# Mutations in a nanobody modelled against a bacterial ferritin-like protein

The starting design is a 120-residue nanobody (VHH) that sits across helices and an adjoining loop of a bacterial ferritin-like domain-containing protein. All structures and binding effects described here come from computation, and none has been measured.

Target sequence: MPANSLNDLFRHGLGDIYDAEQQILAVLDQMETETADETIRNRVRKHRDETEQQIQNLERCFELLSAQAPRVQCAAIRGLRDEKRAFQQENPSEQALEVFNLDAANKTEHYEIASYRGLIDQARALGQDDIRRLLEQNLRQEEEMSRWIEEHQPQVLERMQGGTRPRR

Starting nanobody: EVQLVESGGGLVQPGGSLRLSCAASGFTFTFYRMAWFRQAPGKEREFVAESGYKRKAVYGASVVGRFTMSRDDSKNTVYLQMNSLRAEDTAVYYCAARDLFSGYDEYDYWGQGTLVTVSS

Modelled complex:
Amino acid sequence: MPANSLNDLFRHGLGDIYDAEQQILAVLDQMETETADETIRNRVRKHRDETEQQIQNLERCFELLSAQAPRVQCAAIRGLRDEKRAFQQENPSEQALEVFNLDAANKTEHYEIASYRGLIDQARALGQDDIRRLLEQNLRQEEEMSRWIEEHQPQVLERMQGGTRPRR
Amino acid sequence: EVQLVESGGGLVQPGGSLRLSCAASGFTFTFYRMAWFRQAPGKEREFVAESGYKRKAVYGASVVGRFTMSRDDSKNTVYLQMNSLRAEDTAVYYCAARDLFSGYDEYDYWGQGTLVTVSS
């Protein structure tokens, strides 16, 4: 059914990000097992737990709407997963995969940040204050993860380029 | 060599209960959404319930409030608890699986089905 009201659009968007978070949870589980760097692996594990909580927050949003999640598939996250699969088929080194995964994770975070900001605006316009607060909790976690990635990316790039500690 | 094996079907009286099981093997269970469908004679296949890793089940309108789907990831198994059964629930019940990244009408794997008959 086409979305003809703001409420219909909002419910569709909640379903979309809900599906996205489930896809992301599965990707984070895989990334944790693929990541050799302990610092990155630990942050991935923390974010995996955050994503599980975000799924629960979204389920609470549907409860507040007295609705079930619509059966919607998020095409954007599928696209990001497809890019990773194509890269892995090239048999990259552990270091290359680590750089690729961290960069892909940040792209994913920016998609989620944009999605949550849009939904928060819609929730505000609809007067859905309890839902807005839950979405704001999710948004803060995504912003923190993106900031962490961006702060740690230079070190990972240096490791791949140098491979060891500096020599002079 | 994916297998979905349903069990628990049978004859039950109206108002009764029945629990279906579906054991899955041959794929990474957490990457799949599991679903129950049913098909009554002369009718189109009907969505009953779907559940994914770490998310609540969703239900078809005809069964919400009466049926409960659960998922045990440690046993690669899903269950359908059917309460307050009615004659209209008589059907072959199918377990199905779809990849998390596939569209919601694109189930990769199907079981053989288990018959549930609700009759006095």

Residues are numbered sequentially along each chain, without an antibody numbering scheme. The nanobody's CDR1 meets target D19, Q22 and A26, while CDR2 extends from target Y18 to E52, E59 and E63. CDR3 reaches target Q23, R78 and R81, and joins CDR2 and framework F47 around R71 in the target's loop.

Each mutant is built on and compared with the reference, the best design up to that point, which is initially the starting design.

## F101H

F101H is predicted to be very harmful. In the reference, this CDR3 phenylalanine rests against target Q23, R78 and R81, with backbone hydrogen bonds to Q73 and R78. The mutant cannot be placed reliably on the target. Histidine is smaller and more polar, so it may be a poor cover for the aliphatic parts of those long side chains.

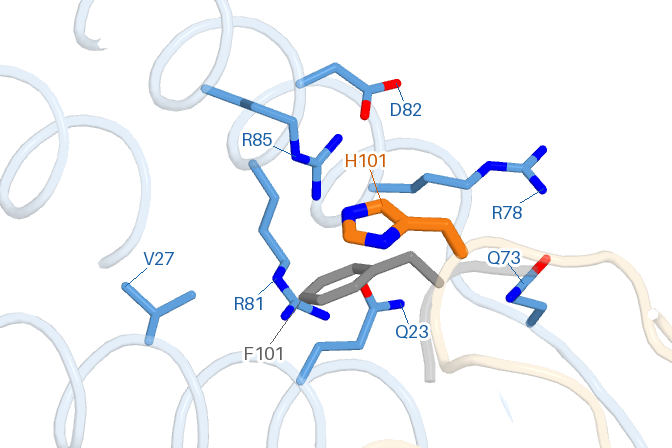
F101H near target Q23, Q73, R78 and R81, with the old side chain in gray, the new one in orange and target residues in blue. Each close-up shows one of several predicted models, with close polar atoms joined by dashes; the text counts only contacts that most of the models share.

## E50Q/Y53M

Together, E50Q and Y53M in CDR2 are predicted to be strongly harmful. Nanobody E50 forms a salt bridge with target R71, while Y53 touches target L25 and hydrogen-bonds to R48 and, through its backbone, Q22. The mutations remove a charge and an aromatic hydroxyl, but the resulting pose is uncertain and their effects cannot be separated.

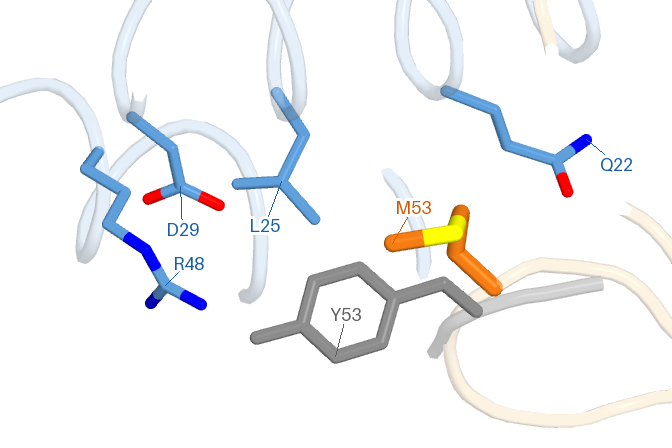
Y53M with target Q22, L25, D29 and R48.

## R33Y

The CDR1 mutation R33Y is predicted to be harmful. Arginine makes a salt bridge with target D19 and a hydrogen bond to Q22, whereas tyrosine only hydrogen-bonds to D19. Several CDR2 contacts also disappear, including the bond from Y53 to target R48. A positive charge appears to suit this acidic partner better than a neutral hydroxyl.

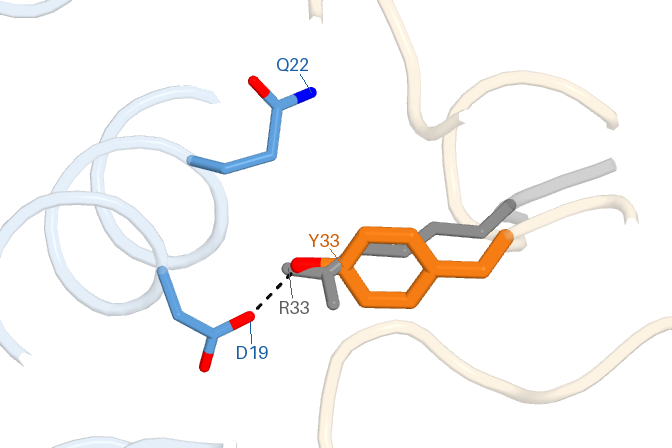
R33Y beside target D19 and Q22.

## L100T/Y104R

The CDR3 pair L100T/Y104R is predicted to be very harmful. Position 100 shifts from target Q22 to Q23. Y104 lies along target R71 and bonds to it through the backbone, while its replacement only grazes Q73. Nanobody R33 and Y53 also lose their hydrogen bonds to target Q22. Repulsion between the new arginine and target R71 is plausible, although either mutation could be responsible.

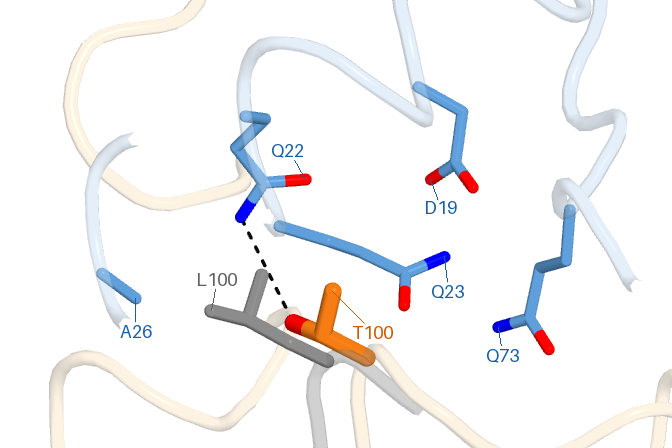
L100T with target Q22, Q23 and A26.

## L100K

On its own, L100K is predicted to be highly harmful. The leucine sits against target Q22, and the lysine mutant yields no dependable pose. A long, charged side chain may be hard to accommodate against this uncharged stretch of helix.

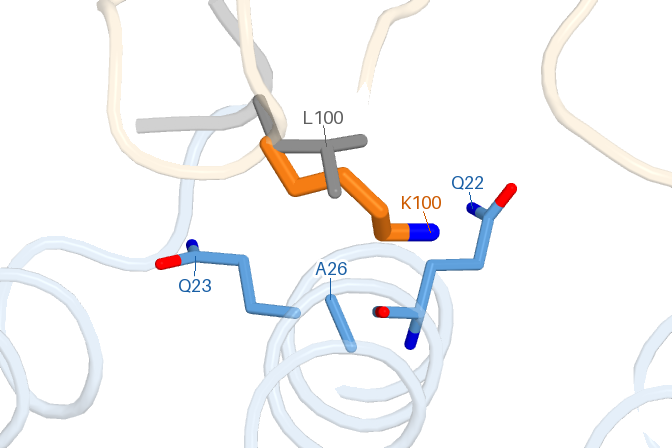
L100K near target Q22, Q23 and A26.

## D99W

For D99W, the predicted effect is very harmful. This CDR3 aspartate has no persistent contact with the target in the reference, and the mutant's placement is uncertain, so contacts offer no explanation. Aspartate may help shape the loop or complement nearby target R81.

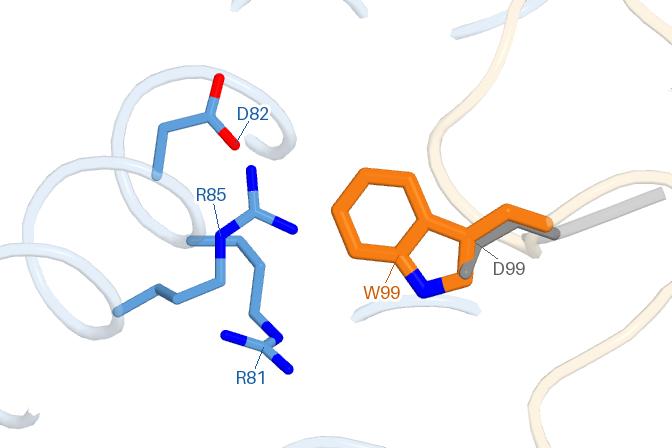
D99W near target R81, D82 and R85.

## D99V

D99V is also predicted to be strongly harmful. Again no lasting contact is removed, and no reliable pose emerges. Valine is much smaller than tryptophan, so the shared loss of the carboxylate is a likelier cause than bulk alone.

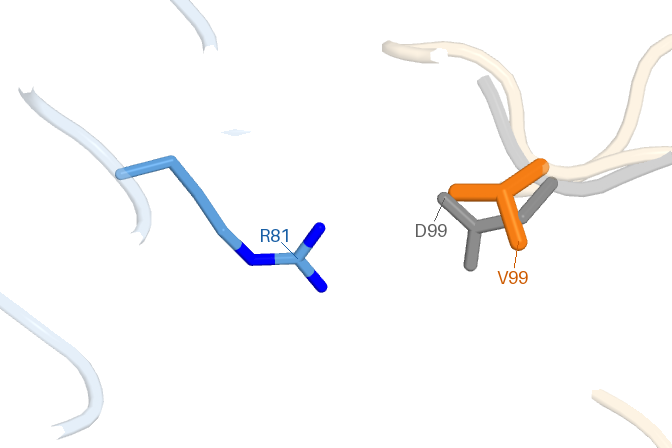
D99V near target R81, with the mutant laid onto the reference pose.

## K56R

K56R in CDR2 is predicted to be harmless, with no clear gain, so the reference stays. Arginine preserves the salt bridge to target E63 but gives up lysine's packing and backbone hydrogen bond with E59. Elsewhere, nanobody R55 and E106 gain salt bridges to target E52 and R78, respectively, while E50 loses its bridge to R71. Either positive side chain seems adequate here.

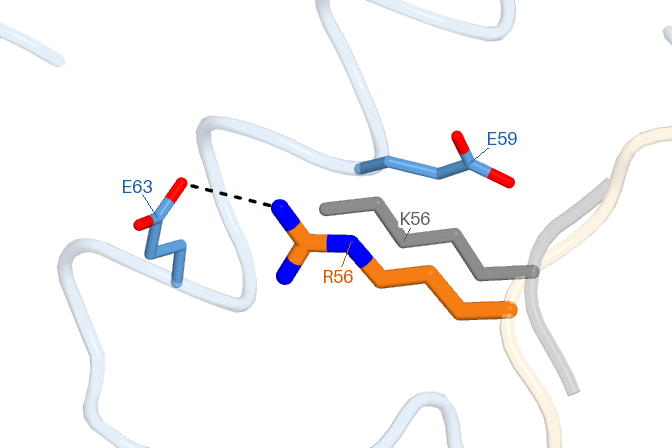
K56R beside target E59 and E63.

## K54V

K54V is predicted to be harmful. This CDR2 lysine touches target L25 and forms a salt bridge with E52, despite the like charge of nearby R48. Valine contacts target I55 instead. Nanobody E50 again loses its bridge to target R71 as E106 gains one to R78. The new hydrophobic contact apparently cannot replace the charge pair with target E52.

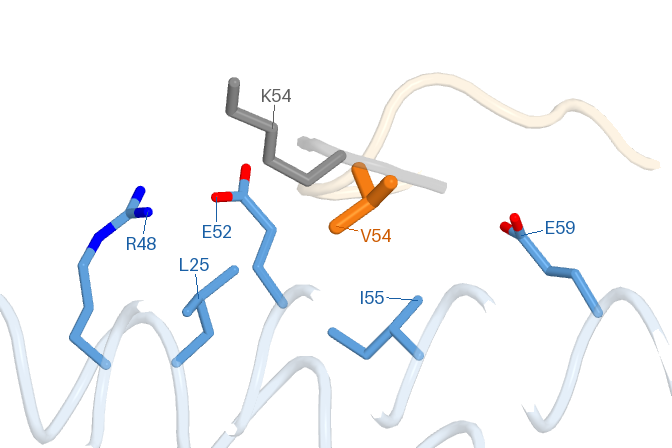
K54V with target L25, R48, E52 and I55.

## K56S

The prediction for K56S is that it is very harmful. Serine makes only glancing contact with target E59 and loses the salt bridge to E63. The same contacts are lost elsewhere as in the tolerated K56R, which points to the missing charge and reach at position 56 as the cause.

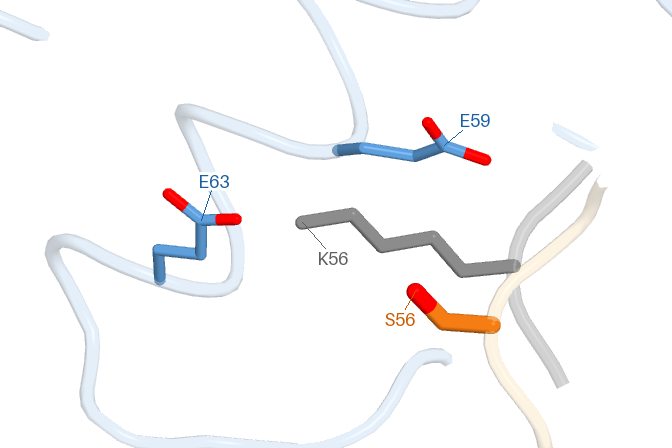
K56S beside target E59 and E63.

## R55I

R55I in CDR2 is predicted to be helpful and becomes the reference. Isoleucine keeps arginine's packing against target Y18 and Q22, while losing the salt bridge to D19 and the hydrogen bond to Q22. Nanobody Y59 gains packing with target Q68, and S102 gains a backbone hydrogen bond to Q73. A compact hydrophobic group may fit this site better, especially as nanobody R33 already pairs with target D19.

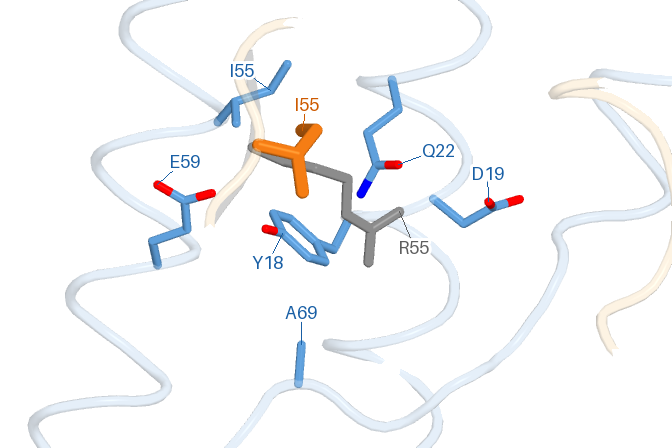
R55I with target Y18, D19, Q22 and I55.

## Y53E

In the R55I background, Y53E is predicted to be harmful. Tyrosine touches target L25 and hydrogen-bonds to R48, but glutamate holds no lasting contact, even with that arginine nearby. The neighbouring nanobody residues K54 and I55 also lose packing. The ring may support this part of CDR2, or the new charge may be unwelcome near target D29.

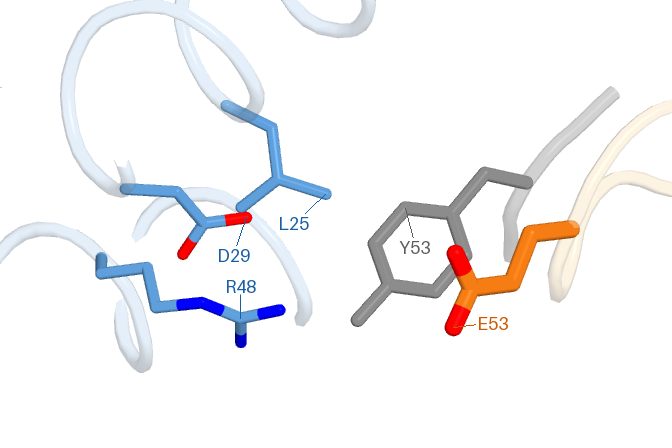
Y53E near target L25, D29 and R48.

## F31N/Y104P

The combination F31N/Y104P is predicted to be helpful, and both mutations are carried forward. In CDR1, asparagine gives up phenylalanine's contact with target A26, which nanobody L100 and F101 now cover. Proline retains tyrosine's packing with target R71 and V72 and adds a backbone hydrogen bond to R71 that the current reference lacks. Nanobody Y53 loses its contacts with target L25 and R48, so these appear dispensable. Proline may stiffen CDR3 in a suitable shape, but neither mutation is tested alone.

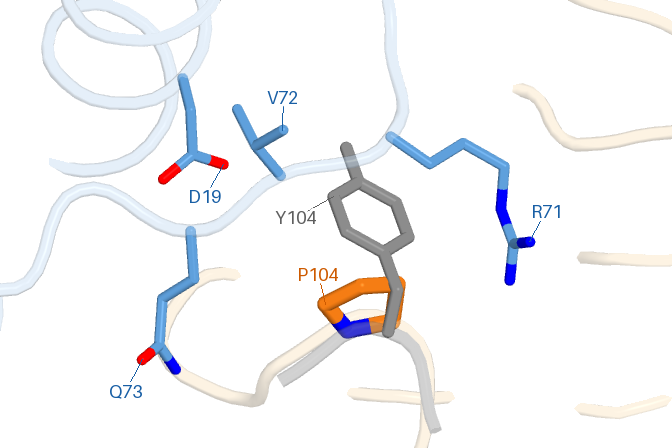
Y104P with target R71, V72 and Q73.

## Y107F

Y107F in CDR3 is predicted to be harmless and is not retained. Removing the hydroxyl eliminates a hydrogen bond to target R71 and leaves only marginal contact. That bond seems to add little, perhaps because other nanobody residues also engage this arginine.

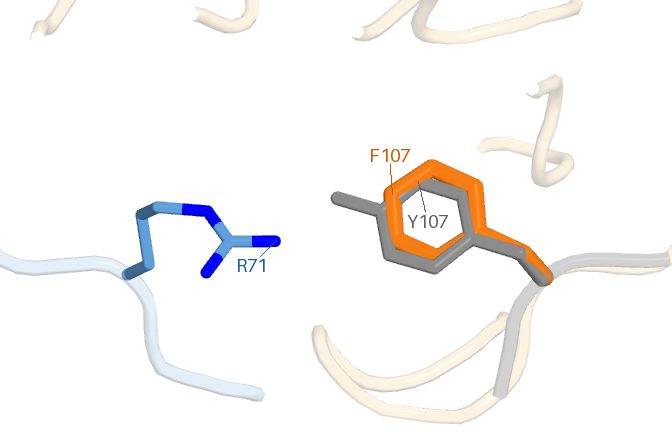
Y107F beside target R71.

## K54R

With K54R the predicted effect is harmless, and the reference keeps its lysine. Both side chains form a salt bridge with target E52, and nanobody F101 gains a backbone hydrogen bond to target R78 without an evident overall benefit. Taken with K54V, this suggests that the positive charge matters more than which residue carries it.

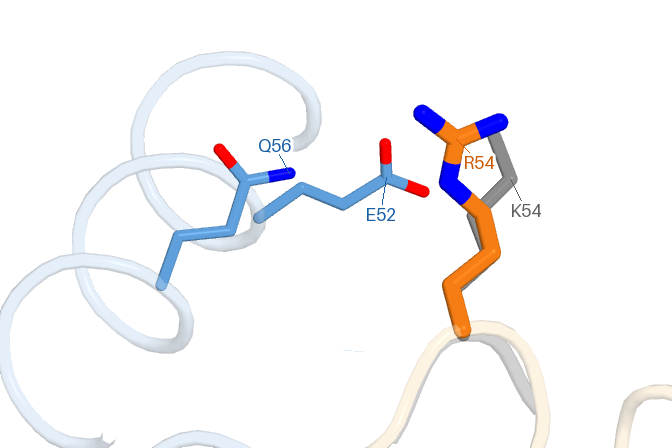
K54R near target E52 and Q56.

## L100V

L100V is predicted to be helpful and is adopted. Leucine contacts target A26 in the reference, whereas valine settles against Q22. The shorter, branched side chain may fit the helix surface more closely while remaining nonpolar, although this shift alone does not explain the gain.

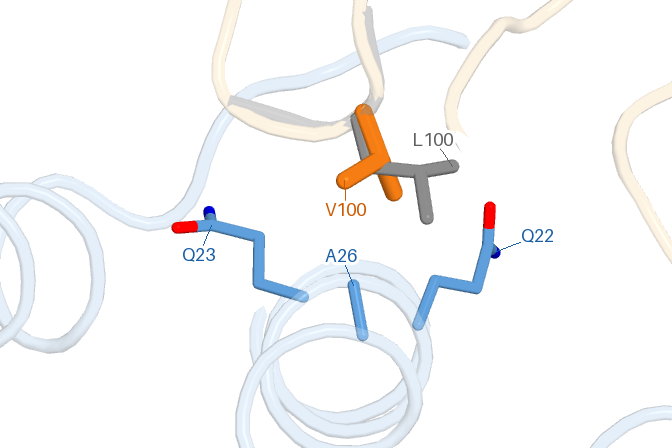
L100V with target Q22, Q23 and A26.

## The resulting design

The best design carries F31N/R55I/L100V/Y104P. It is predicted to be a large improvement on the start, and its interface is modelled with confidence.

Final nanobody: EVQLVESGGGLVQPGGSLRLSCAASGFTFTNYRMAWFRQAPGKEREFVAESGYKIKAVYGASVVGRFTMSRDDSKNTVYLQMNSLRAEDTAVYYCAARDVFSGPDEYDYWGQGTLVTVSS

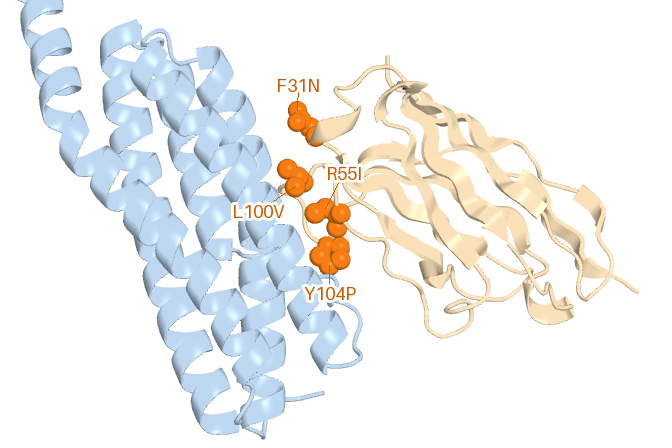
The whole final complex, with the target in pale blue, the nanobody in pale orange and side chains that differ from the start as orange spheres.

## What the predictions favor for this target

The predictions favor positive side chains opposite the target's acidic residues: nanobody R33 for target D19, and lysine or arginine at positions 54 and 56 for target E52 and E63. Near the target's arginines they favor keeping D99, which pairs with target R81 in the final model. Nanobody E106 and E50 likewise pair with target R78 and R71, although neither is mutated alone.

Between these charges, nonpolar residues are preferred. Nanobody I55 lies against target Q22 and I55, V100 meets target Q22, and F101 covers target Q23, A26, V27 and R81. The target's loop is held by nanobody F47, V58, Y59 and P104, with the proline supported only in combination with N31. Position 107 accepts tyrosine or phenylalanine.

The changes to avoid, on these predictions, are neutral residues at nanobody positions 33, 54 and 56, hydrophobic replacements for D99, glutamate at 53, lysine at 100 and histidine at 101.